A histidine on one of the target's helices marked the site, flanked by a second histidine and by lysines, with strands and loops completing the surface. The target was a restriction endonuclease from Microvirga sp. VF16, possibly a single domain of it, and the binder was a 92-residue helical miniprotein. All structures and binding effects described here were computed, not measured in a laboratory.

Target sequence: MTGREFELYCRDILQEAGWRAALTPGSGDQGADIIAEKEDRRVVIQCKFYNGTVGNKAVQEAYAAAAFQDAPYAVVVTNSVFTKSAHQLAHKNGVLLMHHSDLPRLELIVTSGAGSR

Starting binder: HEEEEEEEEEERERLEIQLEILAETLEYQLEDFLERVRKKGSEKMAEEGIEVLEDLRELFKEAENEETRDEGEEILSRFERKLRELREELRQ

Backbone model:
């Protein structure tokens, strides 16, 4: 599975969960990989398909992408695990850290107050 | 002063909720990670995983909810042991 295939996989999960989810053109460097909307909630999602662990850079990218999109929710989704420093930065900045297995519960997670910019 | 206290409380609440969310699927996440280390991993990947699990155990100790603390620590300890065994296999 490639990083692009992971993005499509994540989008499909979100669509099955009732989100209007679309891949963004020219993403990765300056914007989000996925923008998901449901009931006027807008979530910017960065996807990280790694063999190793996911660190602070992914959190910084998601935060910046949400700011660029003027979106209230920023998410990093991975196939792997996040480091302690990524968790620390994420809860400080209001970024949500998720594994792809969490995606069916995105609406519940967003409404819980866990991550709001 | 008052603004700083509110911001710190919000950060703590976000951390608590994040840990609860993590705990619900943690076992599945770690099983998936362990499988990737078995298939494509290296001693270095295993070592990075062990460090992350040790750090996450310390983070879960800070959870206010006892069930979250206990569940997180149990799962992380179990998978840290599995990952250490795999690292040893990769060294040989």

The binder's first helix ran from that histidine, target H91, past I109, R105 and H99 to the loop holding S80. Its second helix lay against target N51, T53, T83, K84 and H87. Each variant was made from, and compared with, the best design so far.

## Variant 1: positions 14, 22, 24 and 29

R14->T/L22->N/E24->K/Q29->K was annotated as strongly affinity-reducing in the prediction. No reliable binding pose emerged. On the first helix, R14 had hydrogen-bonded to the backbone of target H91 and K92, L22 had grazed H87, E24 had formed a salt bridge with R105, and Q29 had rested on H99. Threonine's short reach and a lysine facing R105 were plausible liabilities, but neither was isolated.

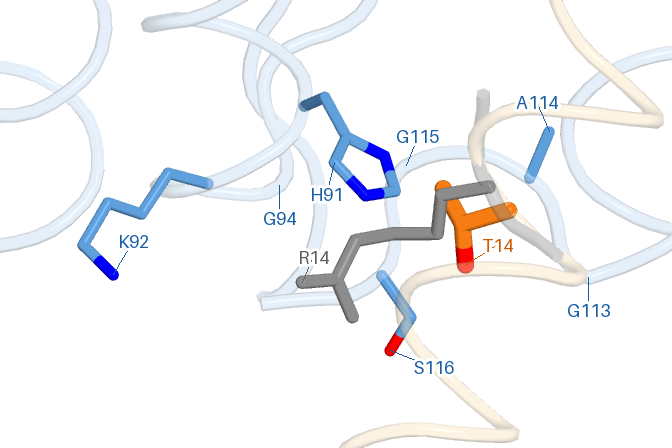
R14->T near target H91, K92 and A114, with the old side chain gray, the new one orange and target residues blue. Throughout, dashed lines are the polar contacts of just the one model drawn; the text counts only contacts that most of the models share.

## Variant 2: position 28

Predicted affinity following Y28->E was essentially unchanged. The first-helix tyrosine had lain against target H99 and S101, whereas glutamate only brushed S101. The ring apparently contributed little, and the starting design was retained.

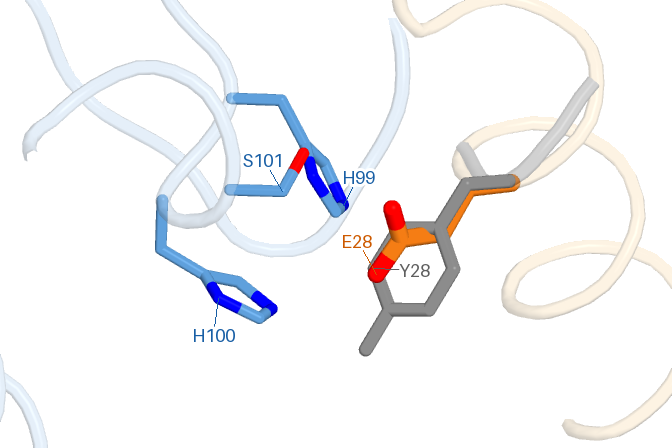
Y28->E beside target H99, H100 and S101.

## Variant 3: position 22

L22->A amounted to a non-event for modelled binding. Leucine had just reached target H87 from the first helix, and alanine made no lasting contact. So marginal a touch seemed dispensable, but the mutation was not kept.

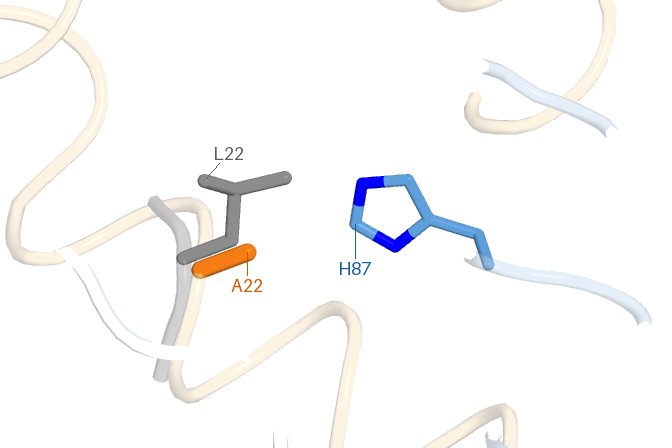
L22->A near target H87.

## Variant 4: positions 15, 17, 40 and 52

L15->F/I17->F/K40->R/V52->N was classed as sharply affinity-reducing by computation. The complex could not be modelled with confidence. Binder L15 had met target H91, I17 had met S112 and A114, and K40 had skimmed N51. On the second helix, V52 had nestled against T53, V81 and T83. A polar amide may have suited that methyl-rich patch poorly, although the other mutations could also have contributed.

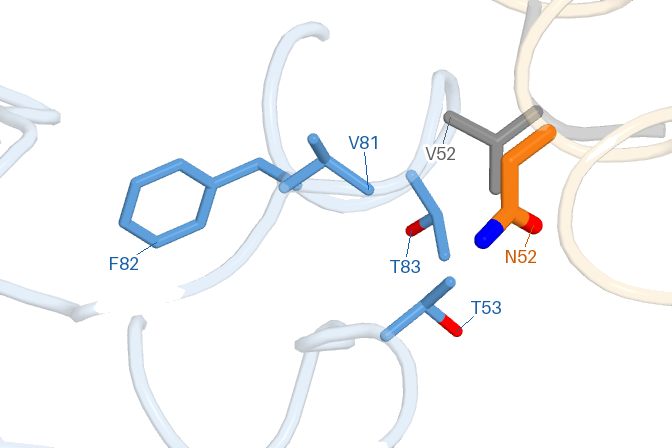
V52->N, overlaid on the earlier design's pose, with target T53, V81 and T83.

## Variant 5: positions 14, 25, 30 and 33

Expected affinity after R14->K/T25->S/L30->V/F33->K was far lower. These first-helix mutations left no dependable pose. R14 had bonded to the target backbone at H91 and K92, T25 had bonded to D102, and F33, with marginal help from L30, had covered V81. Placing a charge against that valine was a possible cause, inseparable here from the other changes.

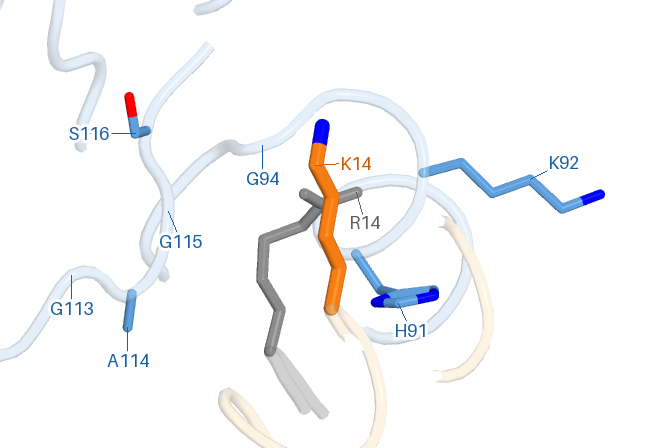
R14->K near target H91, K92 and A114.

## Variant 6: position 37

V37->A made no real difference to predicted binding. Neither side chain at this first-helix position held a contact with the target. Nearby, binder K40 settled against target N51 while R36 stopped packing on N79, and the valine was retained.

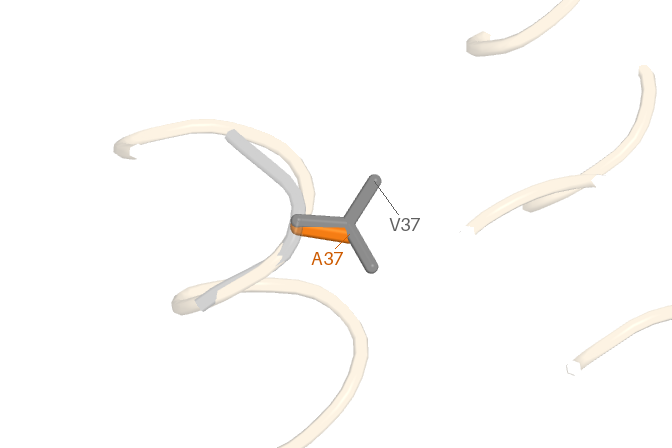
V37->A, with no target residue close enough to be drawn.

## Variant 7: positions 11, 17, 25 and 29

E11->D/I17->F/T25->S/Q29->A was predicted to be affinity-enhancing and became the best design so far. Along the first helix, D11 gave up glutamate's salt bridge with target K92, only brushing that lysine and H91. F17 kept the contacts with S112 and A114 and extended to I109. S25 preserved the hydrogen bond to D102, and A29 still lay against H99.

Elsewhere, binder L22 closed on H87, D32 hydrogen-bonded to H99, F33 moved from V81 to G52, and R14 lost its bond to the K92 backbone. Broader nonpolar coverage by F17 and less bulk near H99 were reasonable explanations, but no single mutation could be credited.

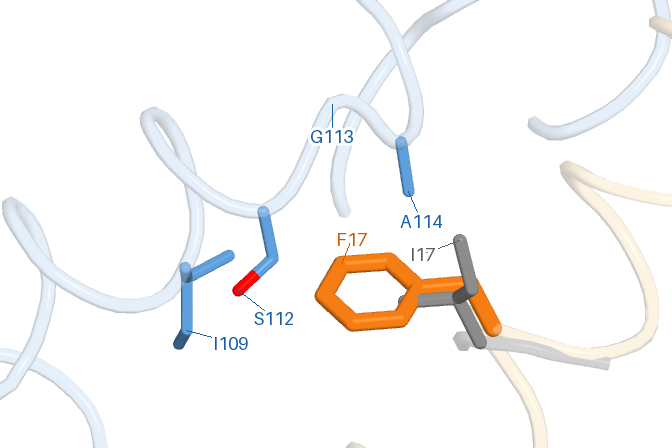
I17->F beside target I109, S112 and A114.

## Variant 8: position 52

Computed affinity following V52->E was lower. Like valine, glutamate lay between the second helix and target T53 and T83, so the contact partners did not account for the loss. A carboxylate is costly to shield from water, which may have made it the poorer fit.

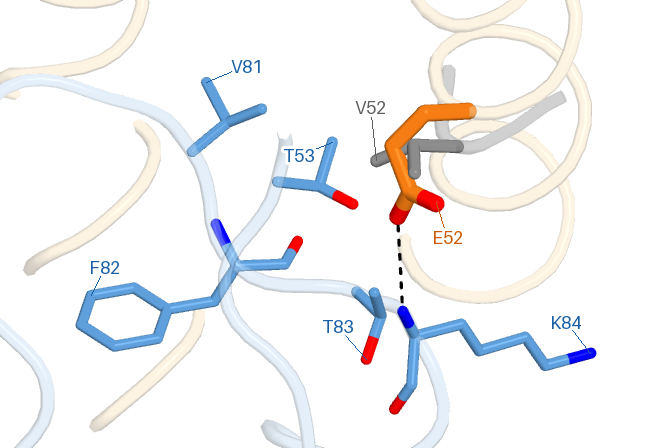
V52->E with target T53, T83 and K84.

## Variant 9: positions 17, 18, 21 and 59

F17->L/Q18->I/I21->M/L59->V proved a large loss for predicted binding. No convincing complex formed in the model. Binder F17 and I21 had shared target I109, Q18 had lightly touched H87 and the stretch from V95 to L97, and second-helix L59 had leaned on K84 and H87. Reshaping several packing surfaces together may have spoiled the fit, with individual responsibility unresolved.

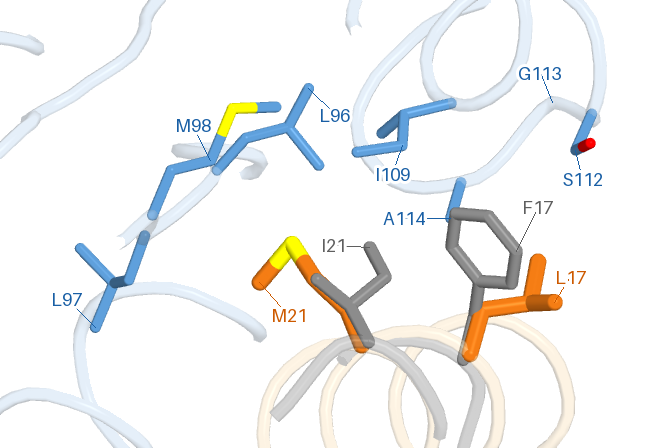
F17->L/I21->M, overlaid on the earlier design's pose, near target L96, I109, S112 and A114.

## Variant 10: position 11

The computed annotation for D11->E was strongly affinity-reducing. Aspartate had only grazed target H91 and K92, yet restoring glutamate left the binder without a trustworthy pose. Those light contacts did not explain so large an effect. Because the starting design had accommodated glutamate, the preference seemed to depend on the accompanying mutations.

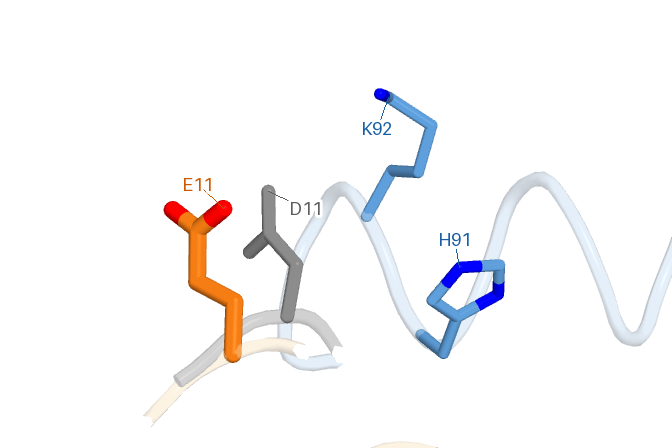
D11->E, overlaid on the earlier design's pose, near target H91 and K92.

## Variant 11: position 15

Modelled affinity following L15->F was higher, and the mutation was carried forward. Curiously, phenylalanine touched target H91 more lightly than leucine had. However, its first-helix neighbours D11 and Q18 now hydrogen-bonded to H91, and R36 bonded to the N51 backbone. The benefit may have come from reseating the helix so that polar groups met their partners.

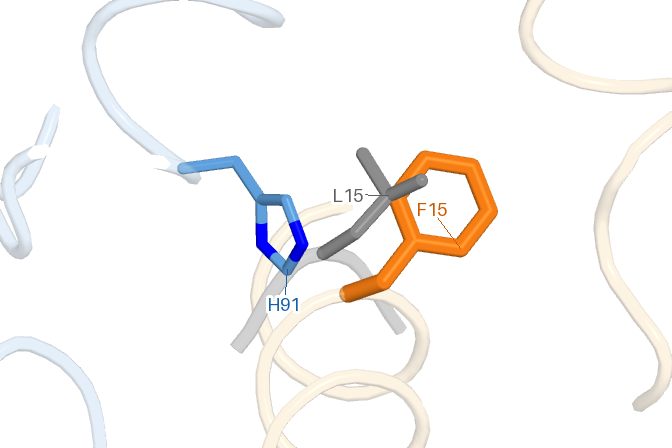
L15->F beside target H91.

## Variant 12: position 28

Y28->E, in this newer background, left predicted binding about where it was. Tyrosine had been only skimming target H99 and S101, while glutamate rested against H99. The position again appeared tolerant, and tyrosine stayed.

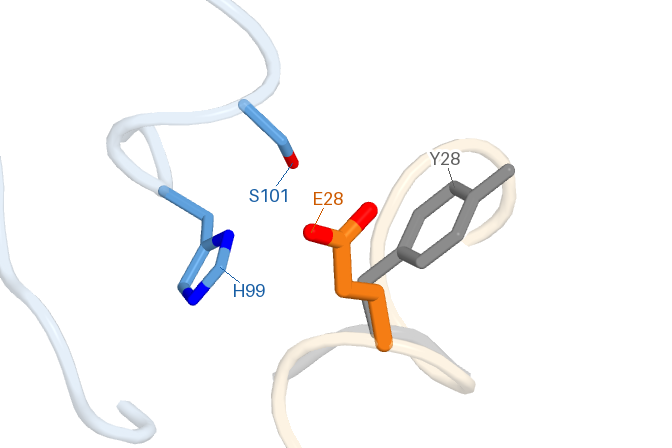
Y28->E near target H99 and S101.

## Variant 13: position 24

E24->N was annotated as affinity-neutral in the model. Glutamate had paired with target R105, which the shorter, uncharged asparagine scarcely reached. Salt bridges open to water often yield little net energy, a possible reason for this indifference. E24 was retained.

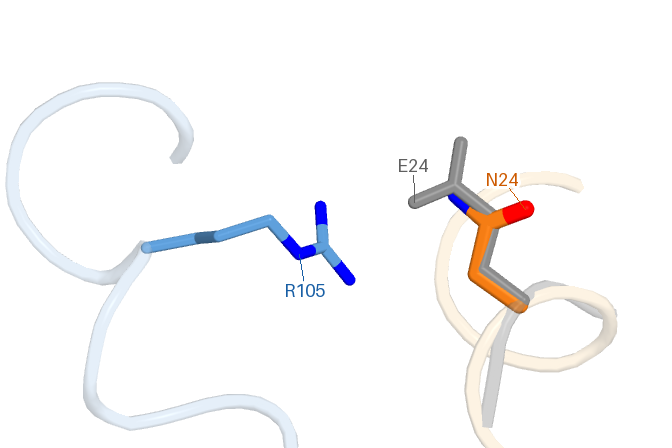
E24->N near target R105.

## Variant 14: position 45

Expected affinity after M45->L was higher, making this the best design so far. Both side chains lay against target N51 from the second helix. With leucine, binder E48 gained a hydrogen bond to the T53 backbone, and R36 packed against N51 while giving up its packing on S80 and its bond to the N79 backbone. The less flexible leucine may have helped settle the binder against this loop.

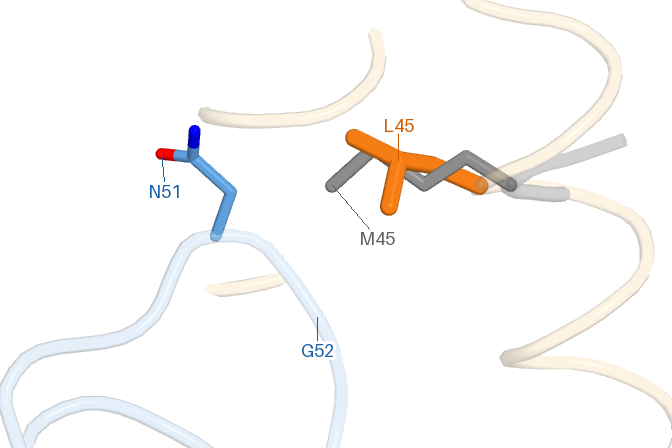
M45->L beside target N51 and G52.

## Variant 15: position 18

Q18->F was a severe setback for computed binding. First-helix glutamine had both touched and hydrogen-bonded to target H91, whereas phenylalanine gave no credible pose. Its ring could not replace the amide's bond and may also have been too bulky for the space.

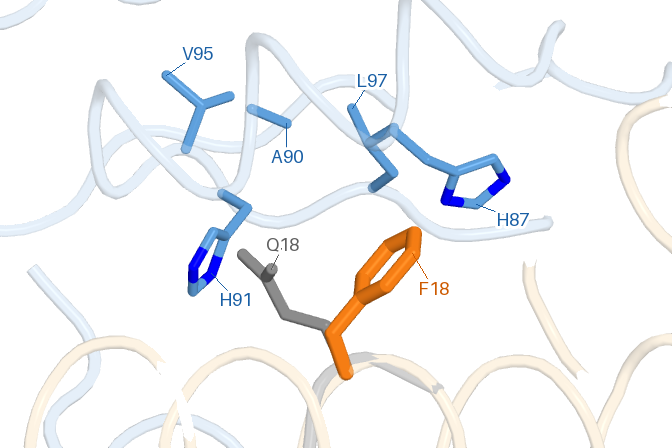
Q18->F, overlaid on the earlier design's pose, among target H87, H91, V95 and L97.

## Variant 16: position 3

E3->V was classed as affinity-neutral by prediction and was not adopted. Near the start of the first helix, neither residue engaged the target, which probably explained why removing the charge mattered so little.

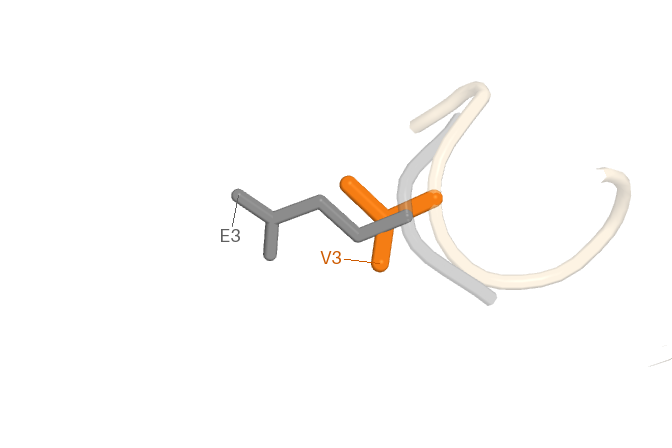
E3->V, with no target residue within drawing range.

## Variant 17: position 56

Predicted affinity following L56->Y was lower. Second-helix leucine had rested on target K84, whereas tyrosine packed against F82 and H87 and hydrogen-bonded to H87 and the F82 backbone. Meanwhile, binder D11 and Q18 lost their bonds to H91, Q18 turned to L97, and F17 reached L96. The larger ring seemed to have won local contacts at the expense of those around H91.

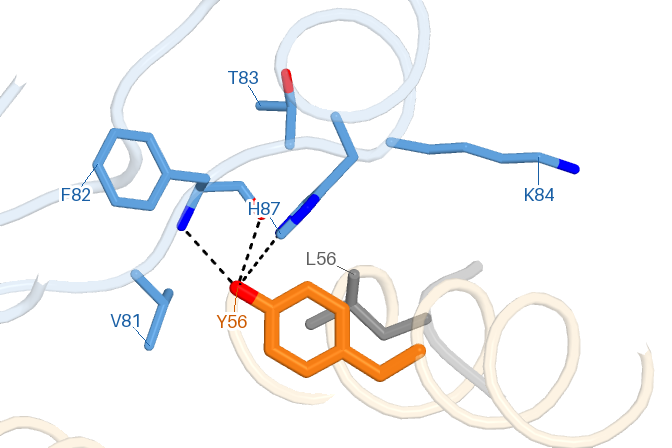
L56->Y with target F82, K84 and H87.

## Variant 18: position 14

R14->K had no appreciable effect on modelled binding and was not kept. By now, this first-helix arginine only brushed target H91, A114 and G115. Lysine was similarly loose against H91, G113, G115 and S116, suggesting that either long, basic side chain could serve.

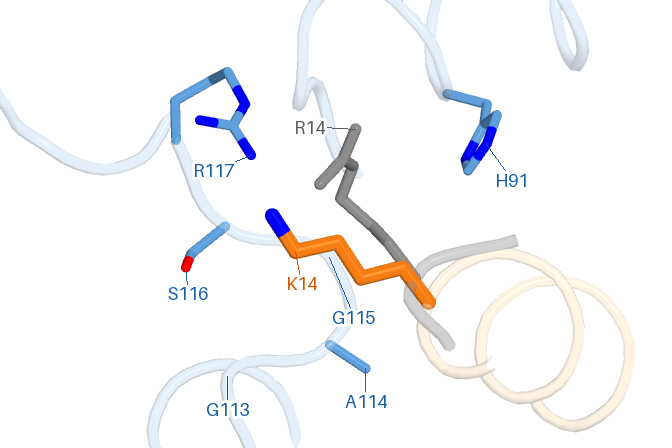
R14->K near target H91, G113, G115 and S116.

## What the site favored

The best design overall was variant 14, carrying E11->D/L15->F/I17->F/T25->S/Q29->A/M45->L. It was predicted to bind far better than the starting design, with a confidently modelled interface.

Final binder: HEEEEEEEEEDRERFEFQLEILAESLEYALEDFLERVRKKGSEKLAEEGIEVLEDLRELFKEAENEETRDEGEEILSRFERKLRELREELRQ

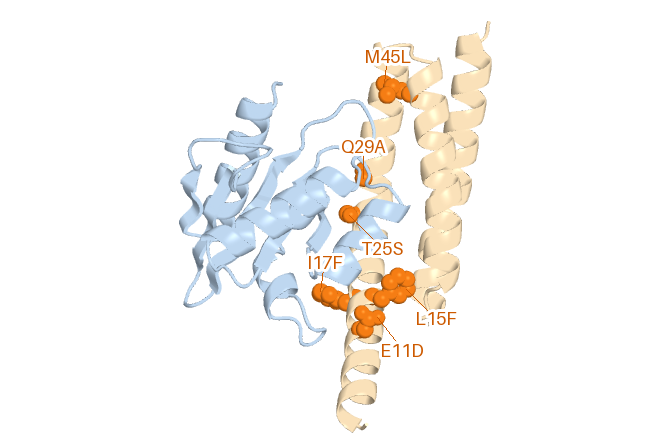
The final complex, with the target pale blue, the binder pale orange and side chains changed from the start as orange spheres.

The predictions favored polar partners for target H91: a short aspartate at binder position 11 and a glutamine at 18, with phenylalanine alongside at 15. Further along, F17 and I21 covered target I109, S25 bonded to D102, and A29 and D32 met H99, although none of these was tested alone. At the target loop from Y50 to T53, the favored arrangement combined leucine at 45, packing from F33, and hydrogen bonds from R36 and E48. Aliphatic side chains suited the rest of the second helix, with V52 against target T53 and T83, and L56 and L59 against K84.

Binder positions 3, 14, 22, 24, 28 and 37 tolerated the single mutations tried. The predictions argued against an aromatic ring at 18 or 56, a negative charge at 52, and lengthening D11 once the first helix had been remodelled. Background also mattered, since L15->F, I17->F and T25->S each appeared in a combination predicted to bind far worse before becoming part of the best design.